Interviewer: The target is a thioredoxin domain-containing protein from Paenibacillus.

Target sequence: MRKHPAFRRLTMGSVTVIELTEEDLIRKVGEREGEFAVLVYTPLCGTCKLALRMFGIVSEAIPGMAVYQCNINFAPMAVRTWNLTTVPSVLLFNEGQLIDRLNRIQSVDALFRFFKRETNGDT

Starting binder: MEAIIRELEELIKNNEADEDDYELIKSMIQFLERHMLKSEKGKRYYRRLKKLAKEYEKKRAAQ

Predicted complex (target, then binder):
Amino acid sequence: MRKHPAFRRLTMGSVTVIELTEEDLIRKVGEREGEFAVLVYTPLCGTCKLALRMFGIVSEAIPGMAVYQCNINFAPMAVRTWNLTTVPSVLLFNEGQLIDRLNRIQSVDALFRFFKRETNGDT
Amino acid sequence: MEAIIRELEELIKNNEADEDDYELIKSMIQFLERHMLKSEKGKRYYRRLKKLAKEYEKKRAAQ
């Protein structure tokens, strides 16, 4: 009797966000690529599925924004480099630098404002 | 957004939606109200999501 229910990978169904490996992410930063955003997640994270759905929605609303996702179970150097202690989180990179992060993804509108960089108290 | 709304419709139909799905529906409604109700596509998405929210609330109240 050696039946194991396999861990089922939860699919996000129809959301299409390109998966980055740790190597791809480090390369993009090292090559100082233009602005892009990465949702960091793990497959067993209960709130990550919701965050990915919100992330996909906002990416469609902001044309030209490069968006990706990264499973940090396979990204130990990224975890160390950018102190990735909270999932889900959105990391915003530009030209080789992590320029902002969002550690609480509370709503589609909040994420939209984060991408537009409409932050409190600035303008 | 079409694909996510179709997934939510299936979850509601199959009685498999949870609180996170409902929060997503509400969040999408708020976003559309603020940013997309001038387009016909945005209006259609809004109506579909409002229907889903009502269906979820009805099922939750019946529990």
């Amino acid at each position: 009797m050696r039946k194991h229910p396999a861990f089922r990978r939860l699919t996000m169904g129809s959301v299409t966000v390109i998966e980055l490996t740790e190597e791809d992410l480090i390369r993009k930063v090292g090559e100082r690529e233009g602005e892009f955003a990465v949702l960091v997640y793990t497959p067993l994270c209960g709130t990550c599925k919701l965050a990915l759905r919100m992330f996909g929605i906002v990416s469609e609303a902001i044309p030209g924004m490069a968006v990706y996702q990264c499973n940090i179970n396979f990204a130990p150097m990224a975890v160390r480099t950018w102190n990735l202690t909270t999932v889900p989180s959105v990391l915003l990179f530009n030209e080789g630098q992590l320029i902002d992060r969002l550690n609480r993804i509370q709503s589609v509108d909040a994420l939209f404002r984060f991408f537009k960089r409409e932050t409190n108290g600035d303008t | 957004m079409e694909a996510i709304i179709r997934e939510l419709e299936e979850l509601i139909k199959n009685n498999e939606a949870d609180e996170d799905d409902y929060e997503l529906i509400k969040s999408m409604i708020q976003f559309l109200e603020r940013h997309m109700l001038k387009s016909e596509k945005g209006k259609r998405y809004y109506r579909r999501l409002k229907k889903l929210a009502k269906e979820y609330e009805k099922k939750r109240a019946a529990q």

Designer: Every structure and outcome here is computed by a model rather than measured.

Interviewer: The first trial changes the binder's aspartate 20 to serine. What happens?

Designer: Predicted affinity is about the same. In helix 2, Asp20 only grazes the target's Gly46 and Leu50, and serine still grazes Leu50, so there seems little to lose. The starting binder remains the parent sequence.

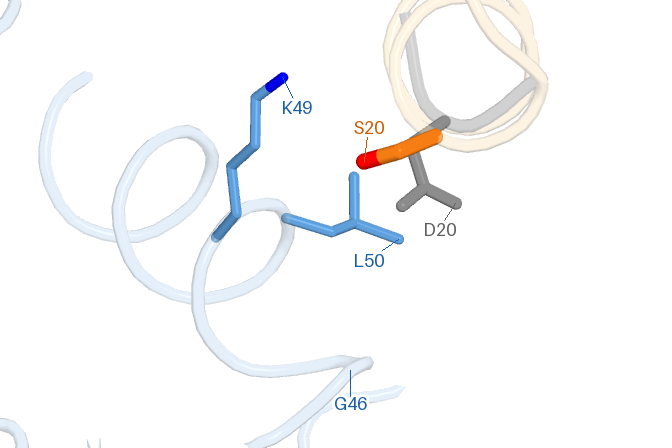
Aspartate 20 to serine, with the old side chain gray, the new one orange, and target Gly46, Lys49 and Leu50 blue. These views use one predicted model apiece and draw its polar contacts as dashes; some don't hold up in repeat predictions, and the text doesn't count them.

Interviewer: What about serine 27 to proline with histidine 35 to glutamine?

Designer: That design is far less likely to bind, by the model, which cannot place it reliably. In helix 2, Ser27 rests against target Ser107 and hydrogen-bonds to the Val108 backbone, while His35 hydrogen-bonds to target Asp109 and touches Phe112. Proline lacks the hydroxyl and may distort the helix, but either substitution could be responsible.

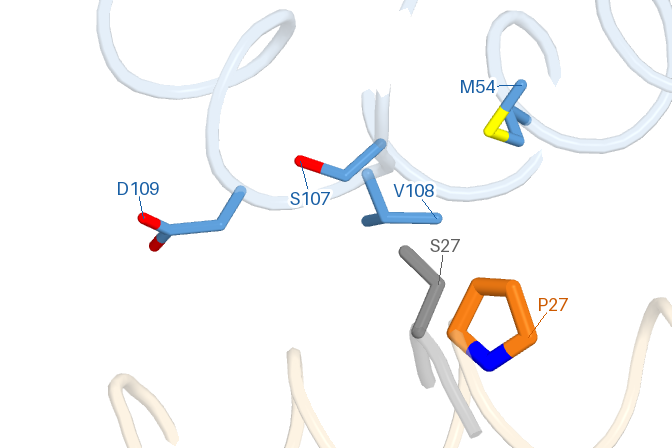
Serine 27 to proline, with target Ser107 and Val108.

Interviewer: And glutamate 23 to isoleucine?

Designer: It comes out ahead in the prediction. Glu23, in helix 2, has no stable target contact, whereas isoleucine lies against target Leu50, probably helping to shield that hydrophobic side chain from water. This becomes the parent sequence.

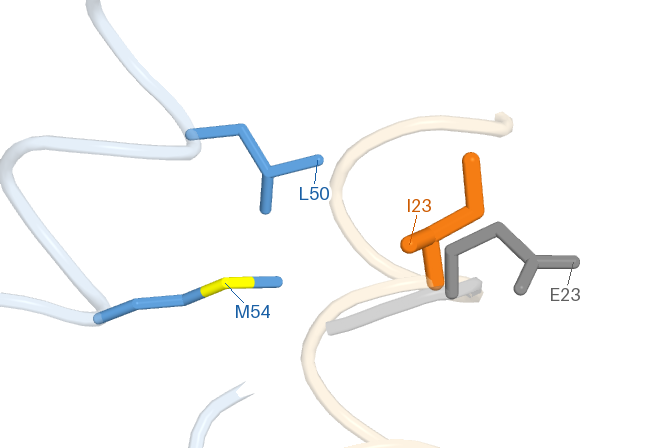
Glutamate 23 to isoleucine, with target Leu50 and Met54.

Interviewer: How do glutamate 7 to glutamine and leucine 24 to glutamine fare together?

Designer: Predicted affinity is far lower, with no dependable binding arrangement. Glu7 in helix 1 forms a salt bridge with target Arg53, and Leu24 in helix 2 sits against target Leu50 and Arg53. Glutamine removes the charge from one and makes the other polar, and either loss could matter.

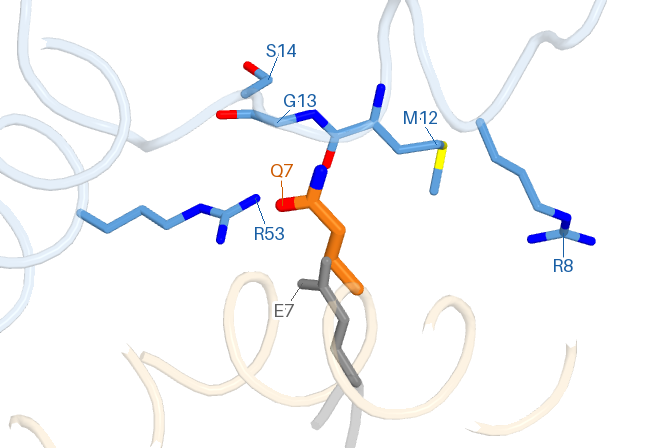
Glutamate 7 to glutamine, with target Ser14 and Arg53.

Interviewer: What follows from isoleucine 4 to threonine with arginine 34 to lysine?

Designer: The prediction is roughly level, so neither is kept. In helix 1, Ile4 touches target Val15 and Ile57, while the smaller threonine reaches only Ile57. In helix 2, lysine preserves arginine's salt bridge to target Asp109. The Val15 contact appears dispensable here.

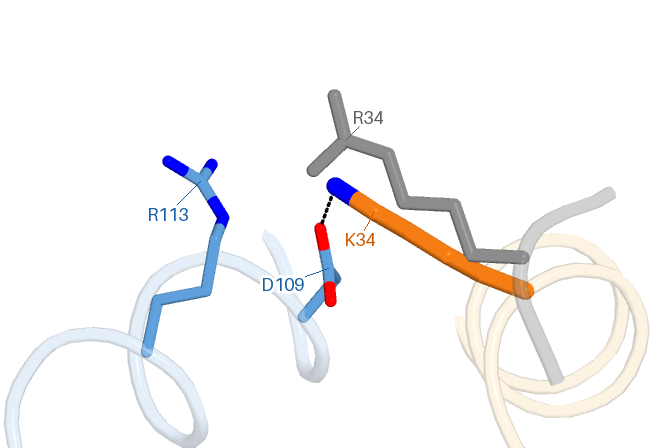
Arginine 34 to lysine, with target Asp109 and Arg113.

Interviewer: Next is glutamate 7 to proline with phenylalanine 31 to tyrosine.

Designer: This pair falls far behind in the prediction, and its placement is uncertain. Phe31, in helix 2, nestles against the target's hydrophobic Ala61, Val108 and Phe112, where an added hydroxyl may be hard to bury. But proline removes the charge that pairs with target Arg53 and may bend helix 1, so tyrosine's own effect is unknown.

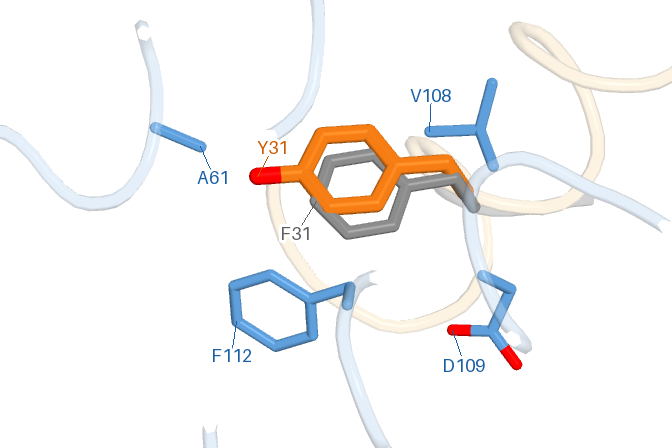
Phenylalanine 31 to tyrosine, with target Ala61, Val108 and Phe112.

Interviewer: And leucine 11 to methionine with phenylalanine 31 to arginine?

Designer: By the model, binding is much less likely, and no convincing complex emerges. Leu11 in helix 1 only brushes target Arg53. Putting a charge where Phe31 meets a hydrophobic patch seems the likelier cause, though the trial doesn't separate the two.

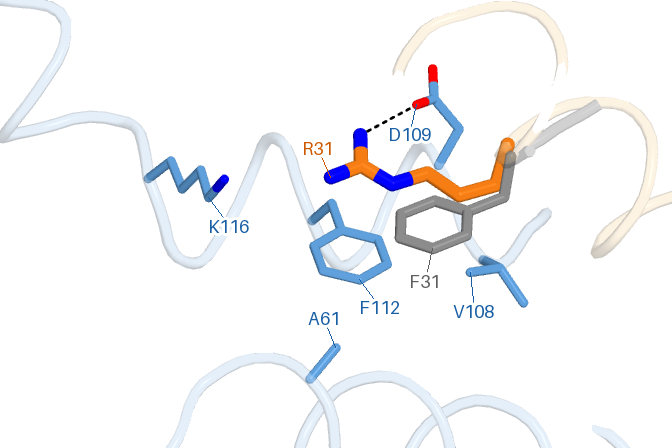
Phenylalanine 31 to arginine, with target Ala61, Val108 and Phe112.

Interviewer: What about arginine 34 to lysine with tyrosine 45 to histidine?

Designer: Predicted affinity hardly moves, and the parent sequence stays. Lys34 loses some packing against target Asp109 but holds the salt bridge. Binder position 45, in helix 3, makes no lasting target contact with either side chain.

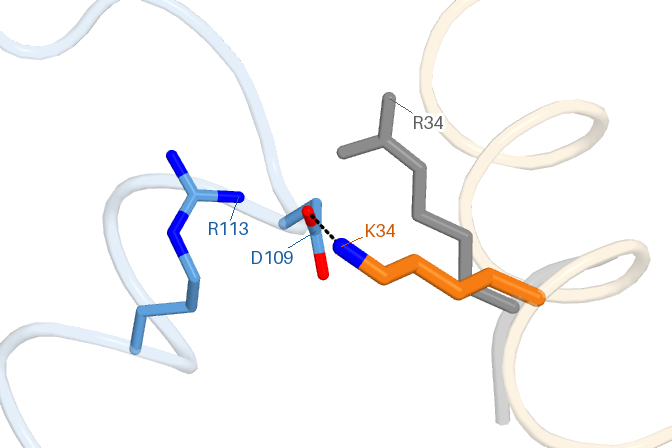
Arginine 34 to lysine, beside target Asp109 and Arg113.

Interviewer: And arginine 34 to lysine alone?

Designer: It about ties in the prediction and is not carried forward. Both side chains lie against target Asp109 and pair with its charge, and both sit near the target's similarly charged Arg113. Either positive residue seems to serve.

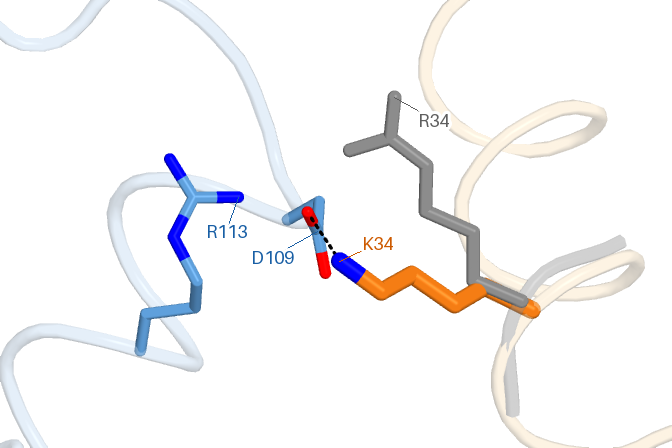
Arginine 34 to lysine, near target Asp109 and Arg113.

Interviewer: How about isoleucine 4 to glutamate with serine 39 to isoleucine?

Designer: Predicted affinity is far higher, and both substitutions enter the parent sequence. Position 4 trades hydrophobic contacts with target Val15 and Ile57 for a salt bridge to Arg53, which no longer pairs with binder Glu7. Position 39, in a binder loop, has no persistent target contact before or after. The new charge pair is a plausible explanation, but this trial cannot assign the credit.

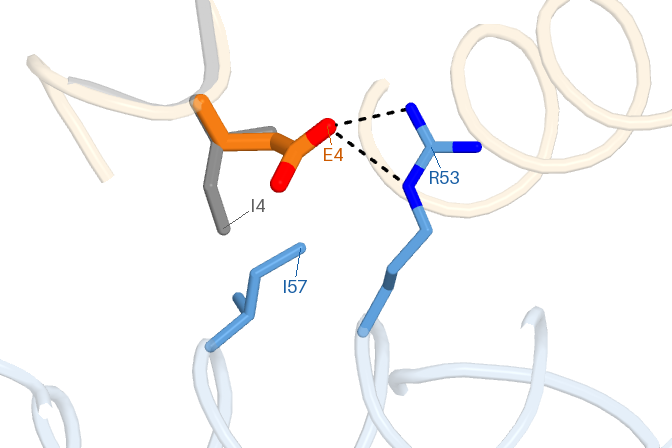
Isoleucine 4 to glutamate, with the old binder overlaid on the new pose, beside target Arg53 and Ile57.

Interviewer: What do glutamate 16 to methionine and phenylalanine 31 to methionine do?

Designer: They leave the design far behind in the prediction. Binder loop position 16 makes no regular target contact either way. Met31 keeps target Val108 and Phe112 but touches Asp109 instead of Ala61. A flexible chain may fill this patch less well than a ring, and added contacts elsewhere, including binder Gln30 with target Asp109, don't compensate.

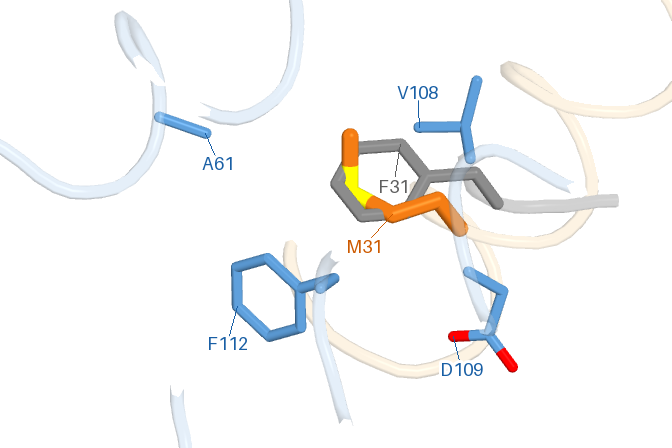
Phenylalanine 31 to methionine, with target Ala61, Val108, Asp109 and Phe112.

Interviewer: And serine 27 to glycine?

Designer: The design is much less likely to bind, by the model. Glycine only skims target Val108, losing the hydrogen bond to its backbone and the packing against Ser107. Those losses, perhaps with a looser helix, apparently outweigh new contacts from binder Ala3 and Glu4 to target Ser14 and Ile57.

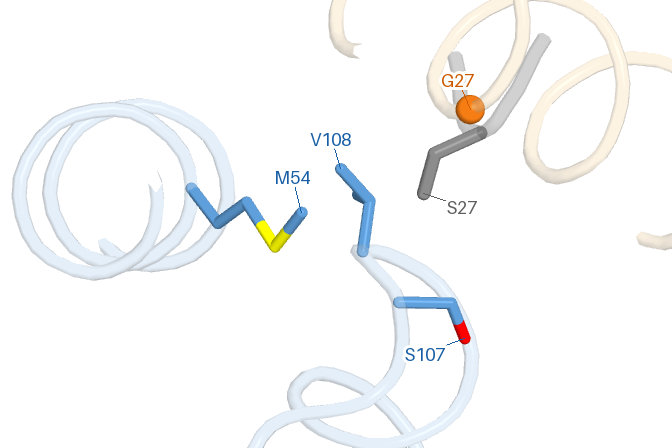
Serine 27 to glycine, with target Met54, Ser107 and Val108.

Interviewer: What happens with glutamate 4 to leucine?

Designer: Predicted affinity is much lower. Leucine gives up the salt bridge to target Arg53, instead touching Ile57 and making a backbone hydrogen bond to Ser14. Binder Glu7 pairs with Arg53 again and also bonds to Ser14, without making up the difference. Since binder Ile39 is still present, this supports a contribution from Glu4 itself.

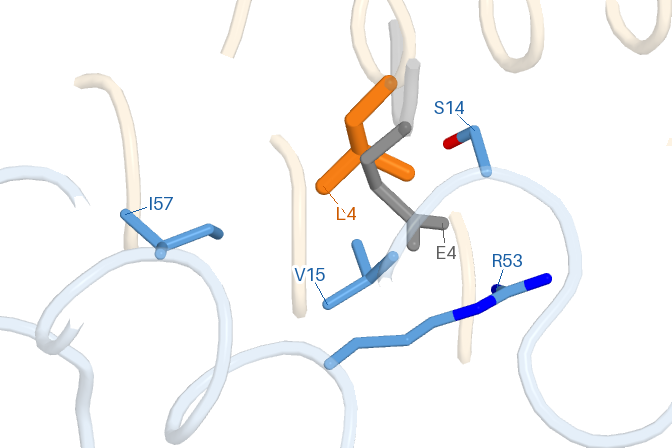
Glutamate 4 to leucine, with target Ser14, Arg53 and Ile57.

Interviewer: Next is methionine 28 to isoleucine with phenylalanine 31 to leucine.

Designer: The pair comes out far behind in the prediction. In helix 2, position 28 meets target Ile57 with either side chain. Leu31, like methionine before it, keeps target Val108 and Phe112 but exchanges Ala61 for Asp109. Hydrophobicity alone may not suffice there, although the branched Ile28 could also cost something.

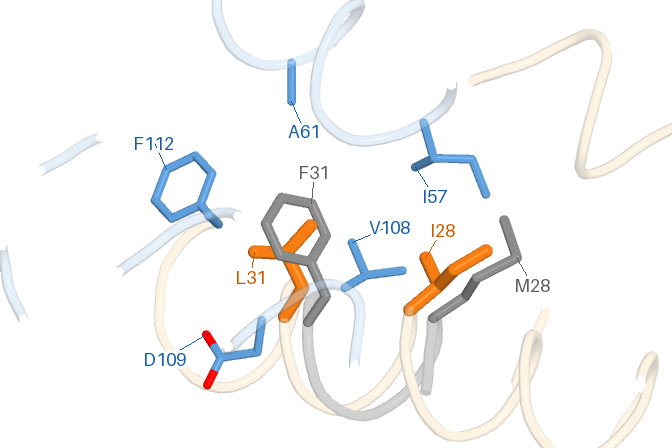
Phenylalanine 31 to leucine and methionine 28 to isoleucine, with target Ile57, Ala61, Val108 and Phe112.

Interviewer: And phenylalanine 31 to histidine with arginine 34 to isoleucine?

Designer: The model makes binding far less likely. Histidine's smaller, more polar ring reaches target Val108 and Phe112 but misses Ala61. Ile34 still touches target Asp109 but cannot form the salt bridge. Either loss, or both, could explain the drop.

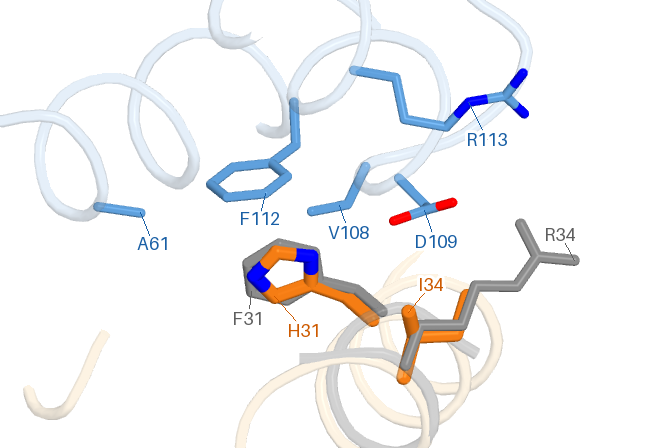
Phenylalanine 31 to histidine and arginine 34 to isoleucine, with target Ala61, Val108, Asp109 and Phe112.

Interviewer: What about serine 27 to phenylalanine?

Designer: Predicted affinity is far lower. The ring spreads across target Met54, Gln106, Ser107 and Val108, but serine's hydrogen bond to the Val108 backbone is gone. Glycine and proline also lack the hydroxyl, which suggests that this bond matters more than extra contact. The ring's bulk may add strain.

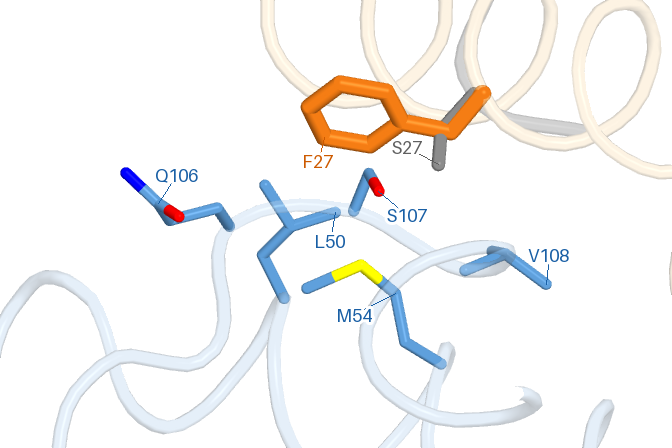
Serine 27 to phenylalanine, with target Met54, Gln106, Ser107 and Val108.

Interviewer: Which design is best overall?

Designer: The one carrying glutamate 23 to isoleucine, isoleucine 4 to glutamate and serine 39 to isoleucine. Its predicted affinity is far higher than the starting binder's, and its interface is modelled with confidence.

Final binder: MEAEIRELEELIKNNEADEDDYILIKSMIQFLERHMLKIEKGKRYYRRLKKLAKEYEKKRAAQ

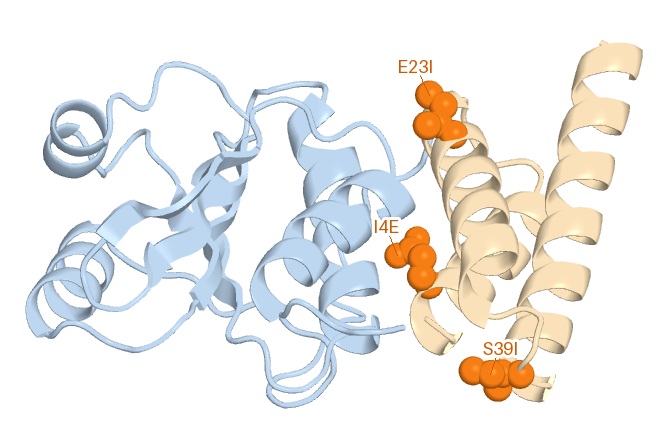
The final complex, with the target pale blue, the binder pale orange and side chains that differ from the start as orange spheres.

Interviewer: So what does this target want from a binder?

Designer: The predictions favor a hydrophobic face on helix 2, with Ile23 and Leu24 against target Leu50, Met28 against target Ile57, and Phe31 spanning target Ala61, Val108 and Phe112. Within that face, they favor a small hydrogen-bond donor, Ser27, for the target's Val108 backbone.

Complementary charges flank it. Binder Glu4 and Asp21 pair with target Arg53, while arginine or lysine at 34 pairs with target Asp109, which binder His35 also hydrogen-bonds. Asp21 is never varied, and positions 24, 28 and 35 never alone, so their roles rest mainly on modelled contacts.

The predictions argue against leucine at 4, against glycine or a bulky ring at 27, and probably against proline within these helices. They also favor keeping Phe31: every design replacing it falls far behind, although each carries a second substitution.